Fitting a helical minibinder to a rubrerythrin domain

The binder covered a stretch of neighboring helices on a rubrerythrin diiron-binding domain-containing protein from Acidaminobacter. This surface was rich in leucine, isoleucine and phenylalanine, with charged residues and loops around its margins. Against it lay a 64-residue minibinder with two helices.

Target sequence: MSLYDLAVKMEMDGEQYYLELANNAVNPGIKAVFELMAADEHKHYEIVSNIISGSVRFMEGTSLDTLKSVFAKALETKESLEMPEHAFEAYMKAADMERSSIEFYKDAYERTNSDHEKKILIELQEEENRHLMIVENLAEYVRRPEEWVESAEFNHMMEY

Starting binder sequence: SMTEKQKEDLEFLIKAKKLLKKRMKKTKDKKRKKWYRLLFRIAQNYLVQFLKQVKREIEEEEKQ

Predicted complex (target, then binder):
Amino acid sequence: MSLYDLAVKMEMDGEQYYLELANNAVNPGIKAVFELMAADEHKHYEIVSNIISGSVRFMEGTSLDTLKSVFAKALETKESLEMPEHAFEAYMKAADMERSSIEFYKDAYERTNSDHEKKILIELQEEENRHLMIVENLAEYVRRPEEWVESAEFNHMMEY
Amino acid sequence: SMTEKQKEDLEFLIKAKKLLKKRMKKTKDKKRKKWYRLLFRIAQNYLVQFLKQVKREIEEEEKQ
């Protein structure tokens, strides 16, 4: 198995996980953000597959038509940013997946002598870092300062 | 040079950021304000990536 065969599986797994998160999302804007991230993972799957086949194609730019739909849904969302049960754990799992993908592509970057592959691997790292930023921010929304303040007595007790 | 689609995408991202910044300032609800801030960061991040990709494509055209 080549290094890129592992990357294909990693990107397929990532796409499926973001589709699962989108399916479980309560808020339509958050659902749309996860659908966008799943589409990005599919794009990653395609470009890594092109490397395996010997293609010298560039990775396609992010489809901003999808992003336009995301902002339309997110801006029209009325009031509540309701979160599904266990959202924090789910979003932190996504963050761990993204950190692993970033490290994987960093290692691949150091191993290749192909300028074409180096450019793609940098772009992949940058896109996975965007995904990491998104899921970390969503996890922070679940664990808001208000919730921390409400559990201040619990944290004090844990010191014992 | 930038394609017509790239010019349209750039205009969209700039307009989206401006709208989100305006909504961040107007909203009184803390949760809604945080939501607009996340969307602004998403738009900003996509804008940075978009400009980097455009630059790389122009540089590749100049090498041909």

All structures and binding outcomes here were computed, and none was measured. In each round, a script made changes to the best design so far, called the baseline.

At the start, the binder's first helix ran along the target's Leu64, Leu67, Phe71 and Leu75. On the second, Trp35 nestled against target Gly29, Ile30, Ala74 and Leu81, while Leu38, Leu39 and Ile42 covered more nonpolar surface. Farther along, binder Lys52 and Arg56 formed salt bridges with target Glu126 and Glu123.

The first round made two changes on the second helix, K34R and R41K. Once they were in the sequence, predicted affinity was about the same. Arg34 leaned on the target's Tyr141 as lysine had, while Lys41 stayed against target Met133 but lacked arginine's hydrogen bond to Asn137. Both swaps preserved a long, positive side chain, which may explain the tolerance. Neither was kept.

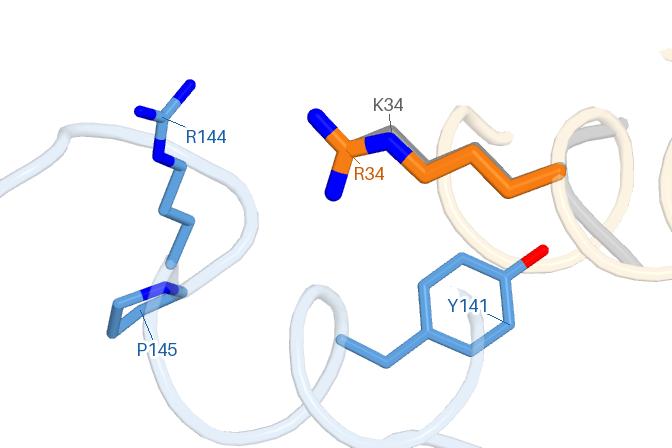
K34R beside target Tyr141, Arg144 and Pro145, with the old side chain in gray, the new one in orange and target residues in blue. Only one of the repeated predictions is pictured each time, with dashes for its possible hydrogen bonds; only those that persist from model to model count as bonds in the text.

With R41S, the binder was expected to bind less avidly. Serine still touched the target's Met133 but made no hydrogen bond to Asn137. Since lysine had also given up that bond, the loss of length or positive charge seemed the likelier cause. Arg41 stayed.

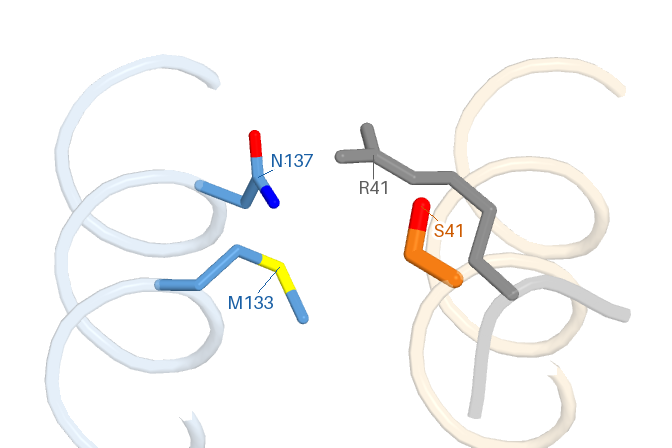
R41S with target Met133 and Asn137.

Next came K31R and E60A, which together left predicted binding about where it was. Near the start of the second helix, Lys31 had only grazed target Leu81, whereas arginine rested on Tyr141. At the far end, Ala60 gave up glutamate's contact with target Phe58. The effects may have been small or may have cancelled, and the baseline stood.

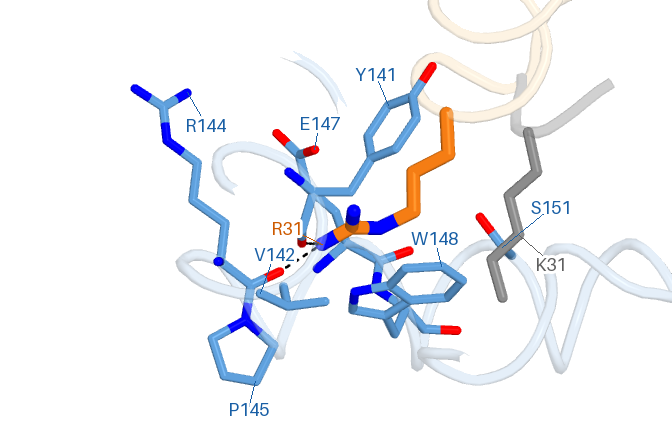
K31R near target Tyr141, Arg144, Pro145 and Trp148.

In the case of A16L, computed affinity increased. Alanine on the first helix had already touched the target's Phe71, and leucine met the same ring with a larger nonpolar surface. It probably filled the space better, even though binder Phe12 lost its own contact with that ring. Leu16 joined the baseline.

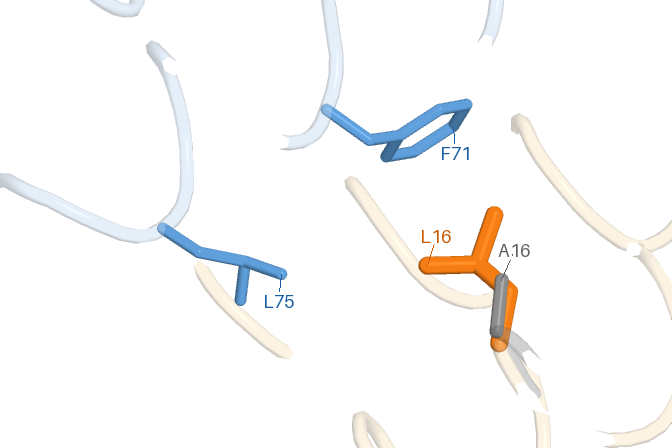
A16L with target Phe71 and Leu75.

According to the prediction, the R41F variant bound worse than the baseline. Arg41 had lain against target Met133, and phenylalanine added Ile134 and Met157, while binder Tyr46 lost its hydrogen bond to target Arg130. Extra packing did not rescue the change, which was dropped. Together with the serine and lysine variants, this suggested that position 41 preferred a flexible, positive side chain.

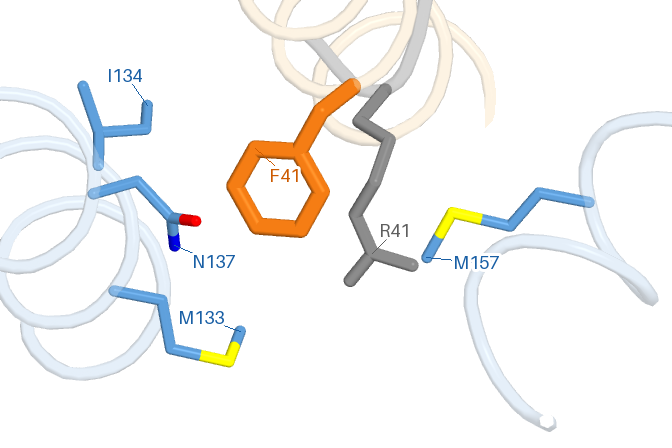
R41F among target Met133, Ile134, Asn137 and Met157.

The thing to know about N45H was that it weakened the modelled interaction. Histidine sat against the target's Arg130 just as asparagine had, but binder Tyr46 and Gln49 both lost hydrogen bonds to that arginine. The bulkier ring may have disturbed this polar patch, and Asn45 was retained.

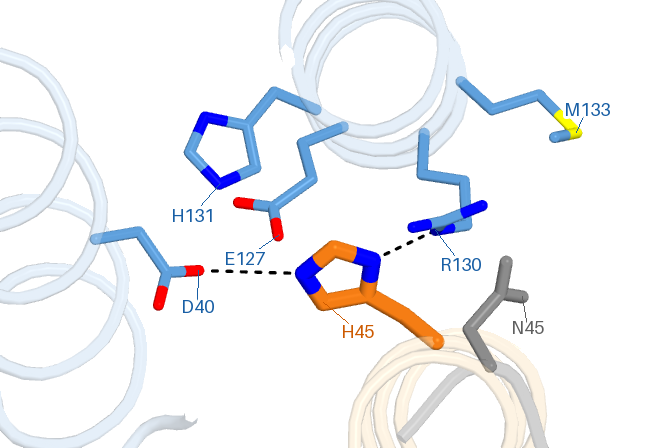
N45H near target Asp40, Glu127 and Arg130.

Once F12W and K34R were in the sequence, predicted affinity was higher. On the first helix, Phe12 had touched target Leu64 and Lys68, and the broader tryptophan ring also reached Leu67 and Phe71. Lys34 had no lasting contact in this baseline, whereas arginine lay against target Tyr141 and Trp148 and hydrogen-bonded to the backbone of Arg144. Both were carried forward, though this round could not divide the credit.

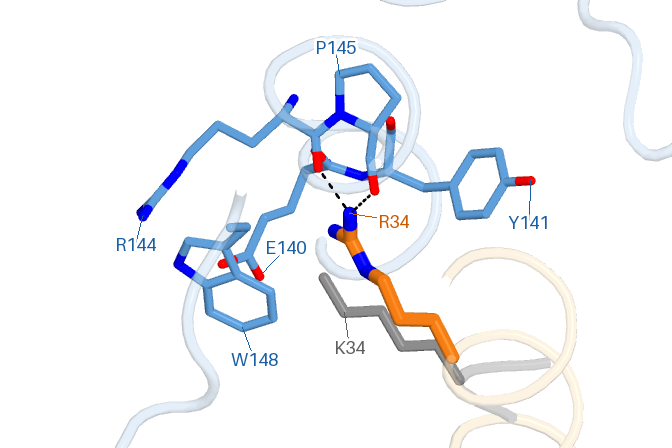
K34R with target Tyr141, Arg144 and Trp148.

With R34L, the binder was predicted to bind much as before. Leucine kept the contact with target Tyr141, traded Trp148 for Phe154, and packed against Arg144 without hydrogen-bonding to it. That backbone bond therefore looked dispensable, at least when nonpolar packing replaced it. The baseline kept Arg34.

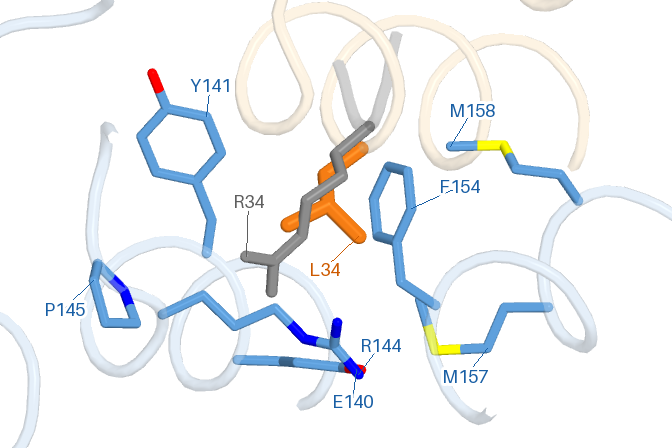
R34L with target Tyr141, Arg144 and Phe154.

Then came K31L, which made no real difference to computed binding. Lysine had touched the target's Tyr141 and Glu146, and leucine touched only the tyrosine. A positive charge near that acidic loop apparently added little, and the change was set aside.

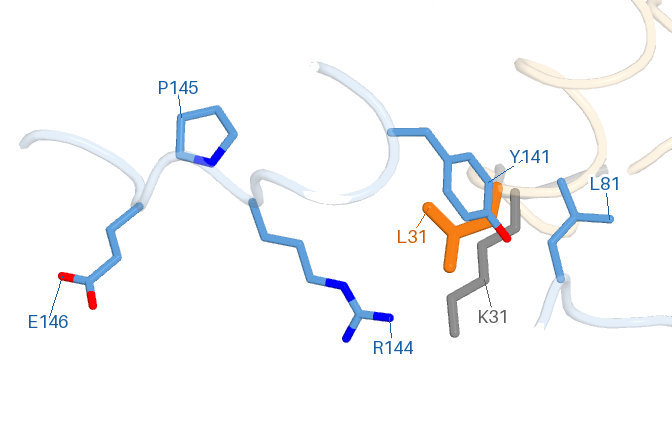
K31L near target Tyr141, Pro145 and Glu146.

In the case of K21Q, predicted affinity stayed put. Lys21, on the first helix, had just brushed the target's Met158, and glutamine formed a hydrogen bond to that residue's backbone. Such a bond near a chain end may gain little over bonding to water. Lys21 remained.

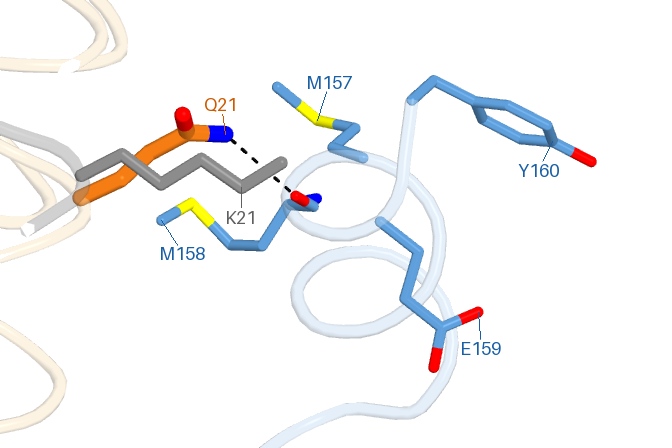
K21Q beside target Met157, Met158, Glu159 and Tyr160.

According to the prediction, the L20D variant bound far worse than the baseline. Both leucine and aspartate on the first helix only skimmed target Phe71 and Leu75, so direct contacts did not explain the drop. Aspartate may have put a charge where it was poorly solvated, or unsettled the binder's own helices. Leu20 stayed.

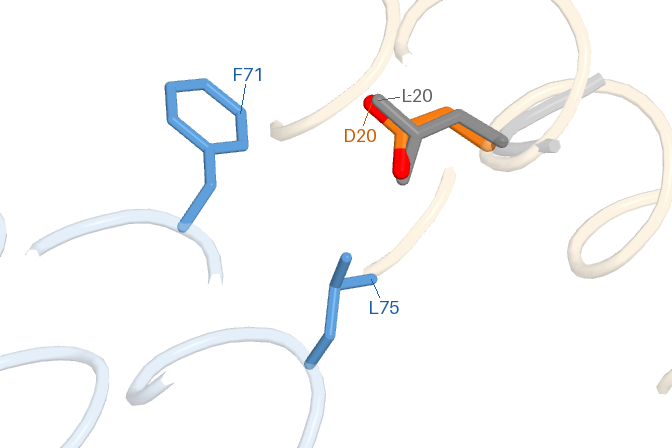
L20D with target Phe71 and Leu75.

The thing to know about Q53K was that it left the modelled interaction alone. Late in the second helix, glutamine had made glancing contact with target Met59 and Gly61. Lysine did the same and approached Glu60 without forming a salt bridge. The position seemed too peripheral to matter, and the change was not adopted.

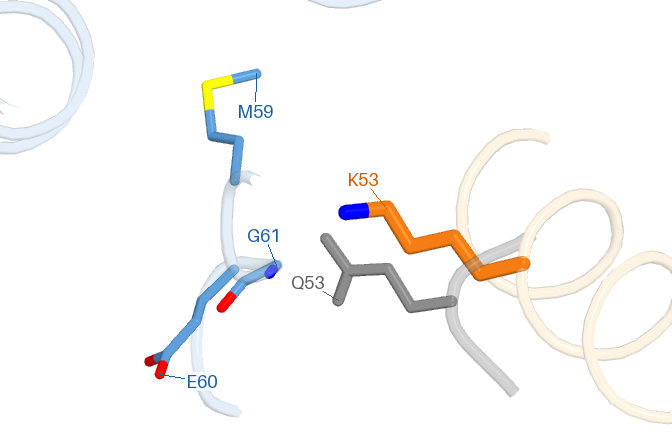
Q53K beside target Met59, Glu60 and Gly61.

Once K31E was in the sequence, predicted affinity was essentially unchanged. Glutamate left the target's Glu146, touched Leu81 and added a hydrogen bond to Tyr141, which lysine had only leaned on. Even reversing the charge was tolerated, as might be expected at an exposed edge. The baseline carried on with Lys31.

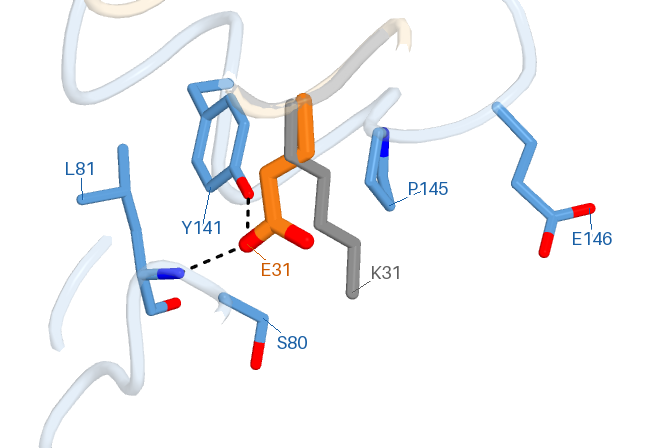
K31E with target Leu81, Tyr141 and Glu146.

With L13Y, the binder was expected to bind more avidly. Leucine on the first helix had scarcely reached target Leu64, while tyrosine settled against both Leu64 and Leu67. Its longer, flat side chain probably covered nonpolar surface that had been left open. Tyr13 entered the baseline.

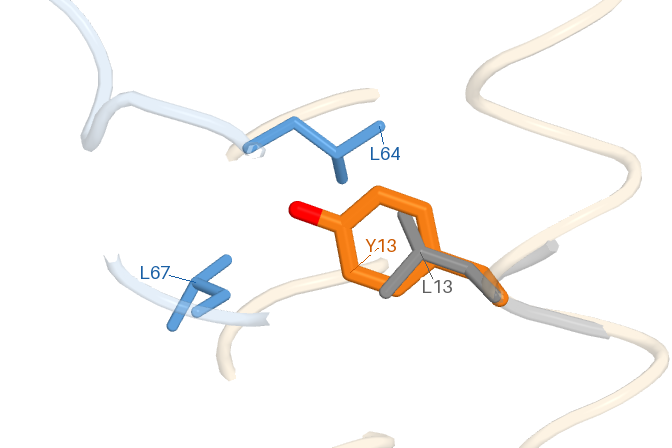
L13Y with target Leu64 and Leu67.

The following round paired R23K with R34I, which left predicted binding roughly level. Lys23, on the first helix, still packed against target Leu75, and Ile34 against Tyr141, but the arginines' hydrogen bonds to the backbones of target Leu75 and Arg144 were gone. Packing seemed sufficient at these sites. Neither change was kept.

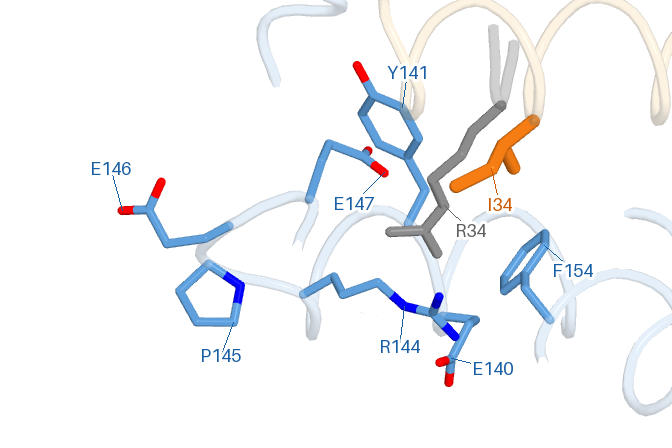
R34I near target Tyr141, Arg144 and Phe154.

In the case of R37H, computed affinity held steady. Arginine on the second helix had touched target Trp148 and Phe154 and hydrogen-bonded to the backbone of Val149. Histidine touched Phe154 and Met157 instead, while binder Lys21 gained backbone hydrogen bonds nearby. The target's tail appeared to accept either arrangement, and Arg37 stayed.

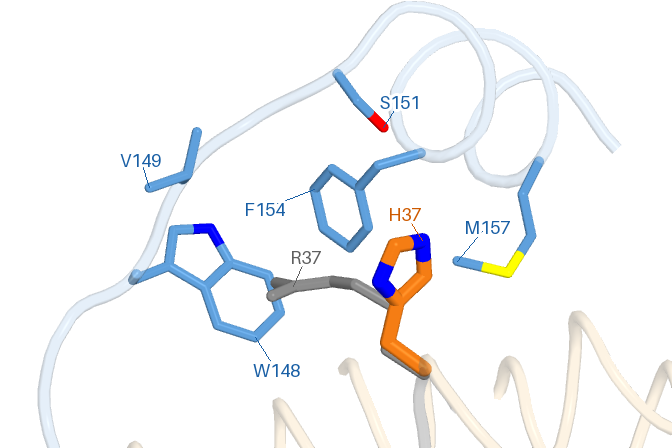
R37H with target Trp148, Val149, Phe154 and Met157.

According to the prediction, the W12F variant bound worse than the baseline. Phenylalanine touched the same target residues as tryptophan, Leu64, Leu67 and Lys68, so the difference presumably lay in how fully the ring covered them. This reversal isolated half of the earlier F12W and K34R pair and showed that tryptophan helped in the prediction. Trp12 was retained.

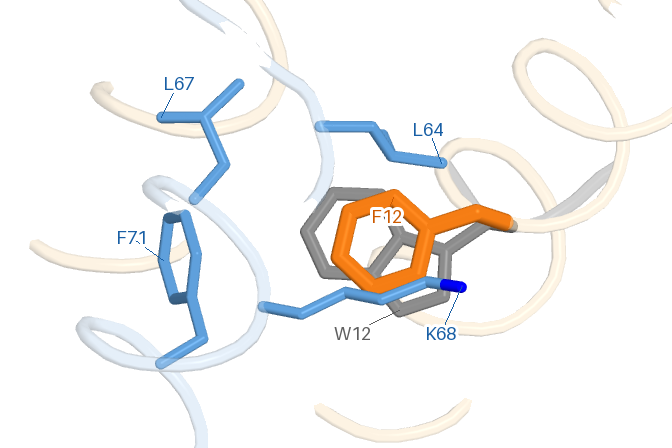
W12F with target Leu64, Leu67, Lys68 and Phe71.

The thing to know about K31L, tried again on the newer baseline, was that it left the modelled interaction as it was. Here lysine had touched target Tyr141 and formed a salt bridge with Glu146, and leucine exchanged both for contact with Pro145. The bridge was apparently worth little, and the baseline stood.

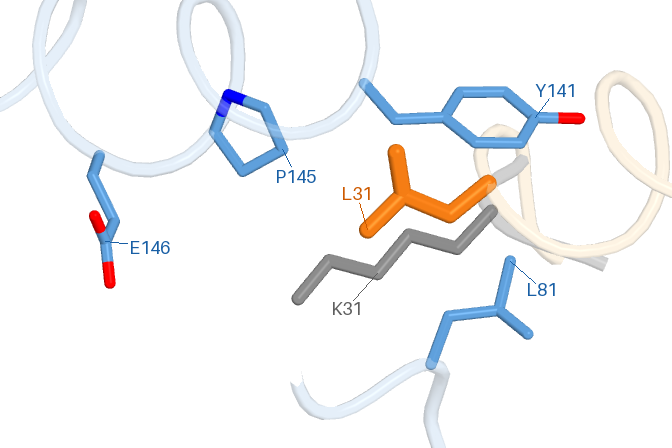
K31L with target Tyr141, Pro145 and Glu146.

Once Y46F was in the sequence, predicted affinity was about the same. The ring on the second helix still packed against target Leu36, Leu67 and Arg130, but it lost contact with Thr62 and the hydrogen bonds to Asp40 and Arg130. The hydroxyl thus seemed optional, which also cast doubt on its lost bond as the explanation for R41F or N45H. Tyr46 stayed.

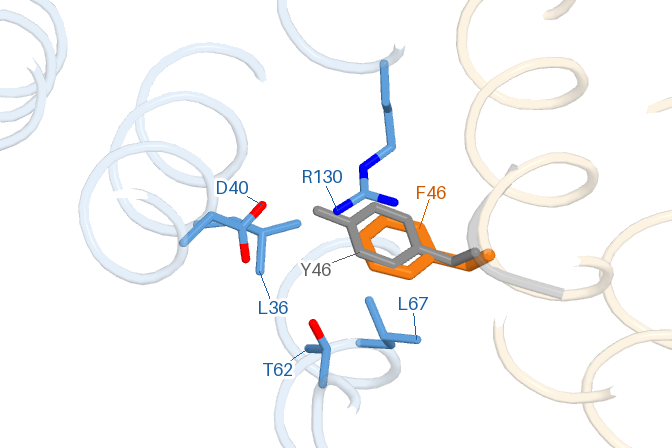
Y46F among target Leu36, Asp40, Thr62, Leu67 and Arg130.

The best design overall carried F12W, L13Y, A16L and K34R. It was predicted to bind far better than the starting design, with a confidently modelled interface.

Final binder sequence: SMTEKQKEDLEWYIKLKKLLKKRMKKTKDKKRKRWYRLLFRIAQNYLVQFLKQVKREIEEEEKQ

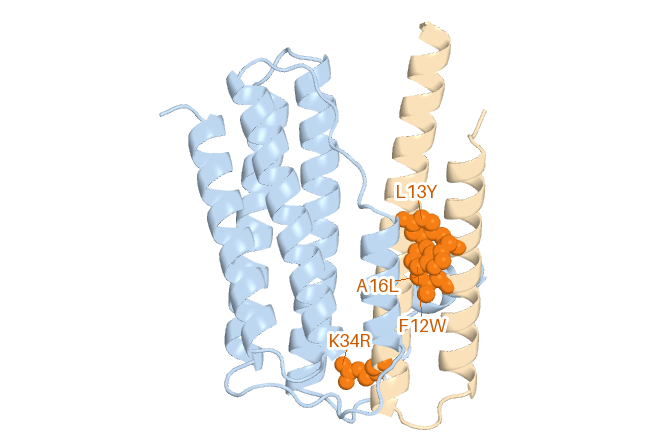
The whole final complex, with the target in pale blue, the binder in pale orange and side chains that differ from the start as orange spheres.

For this target, the predictions favored generous nonpolar coverage of its Leu64, Leu67 and Phe71 by the binder's first helix: tryptophan at 12, tyrosine at 13 and leucine at 16. On the second helix, Trp35, Leu38, Leu39 and Ile42 supplied the central packing, and Lys52 and Arg56 paired with target glutamates, though none of these was varied. Binder position 46 did equally well with tyrosine or phenylalanine, 41 seemed to want a long, positive side chain, and 45 did better with asparagine. Positions 21, 31, 34, 37 and 53 tolerated the alternatives tried, and gaining or losing a hydrogen bond there counted for little. The predictions argued against a smaller ring at 12, serine or phenylalanine at 41, histidine at 45 and, most strongly, aspartate in place of the binder's Leu20.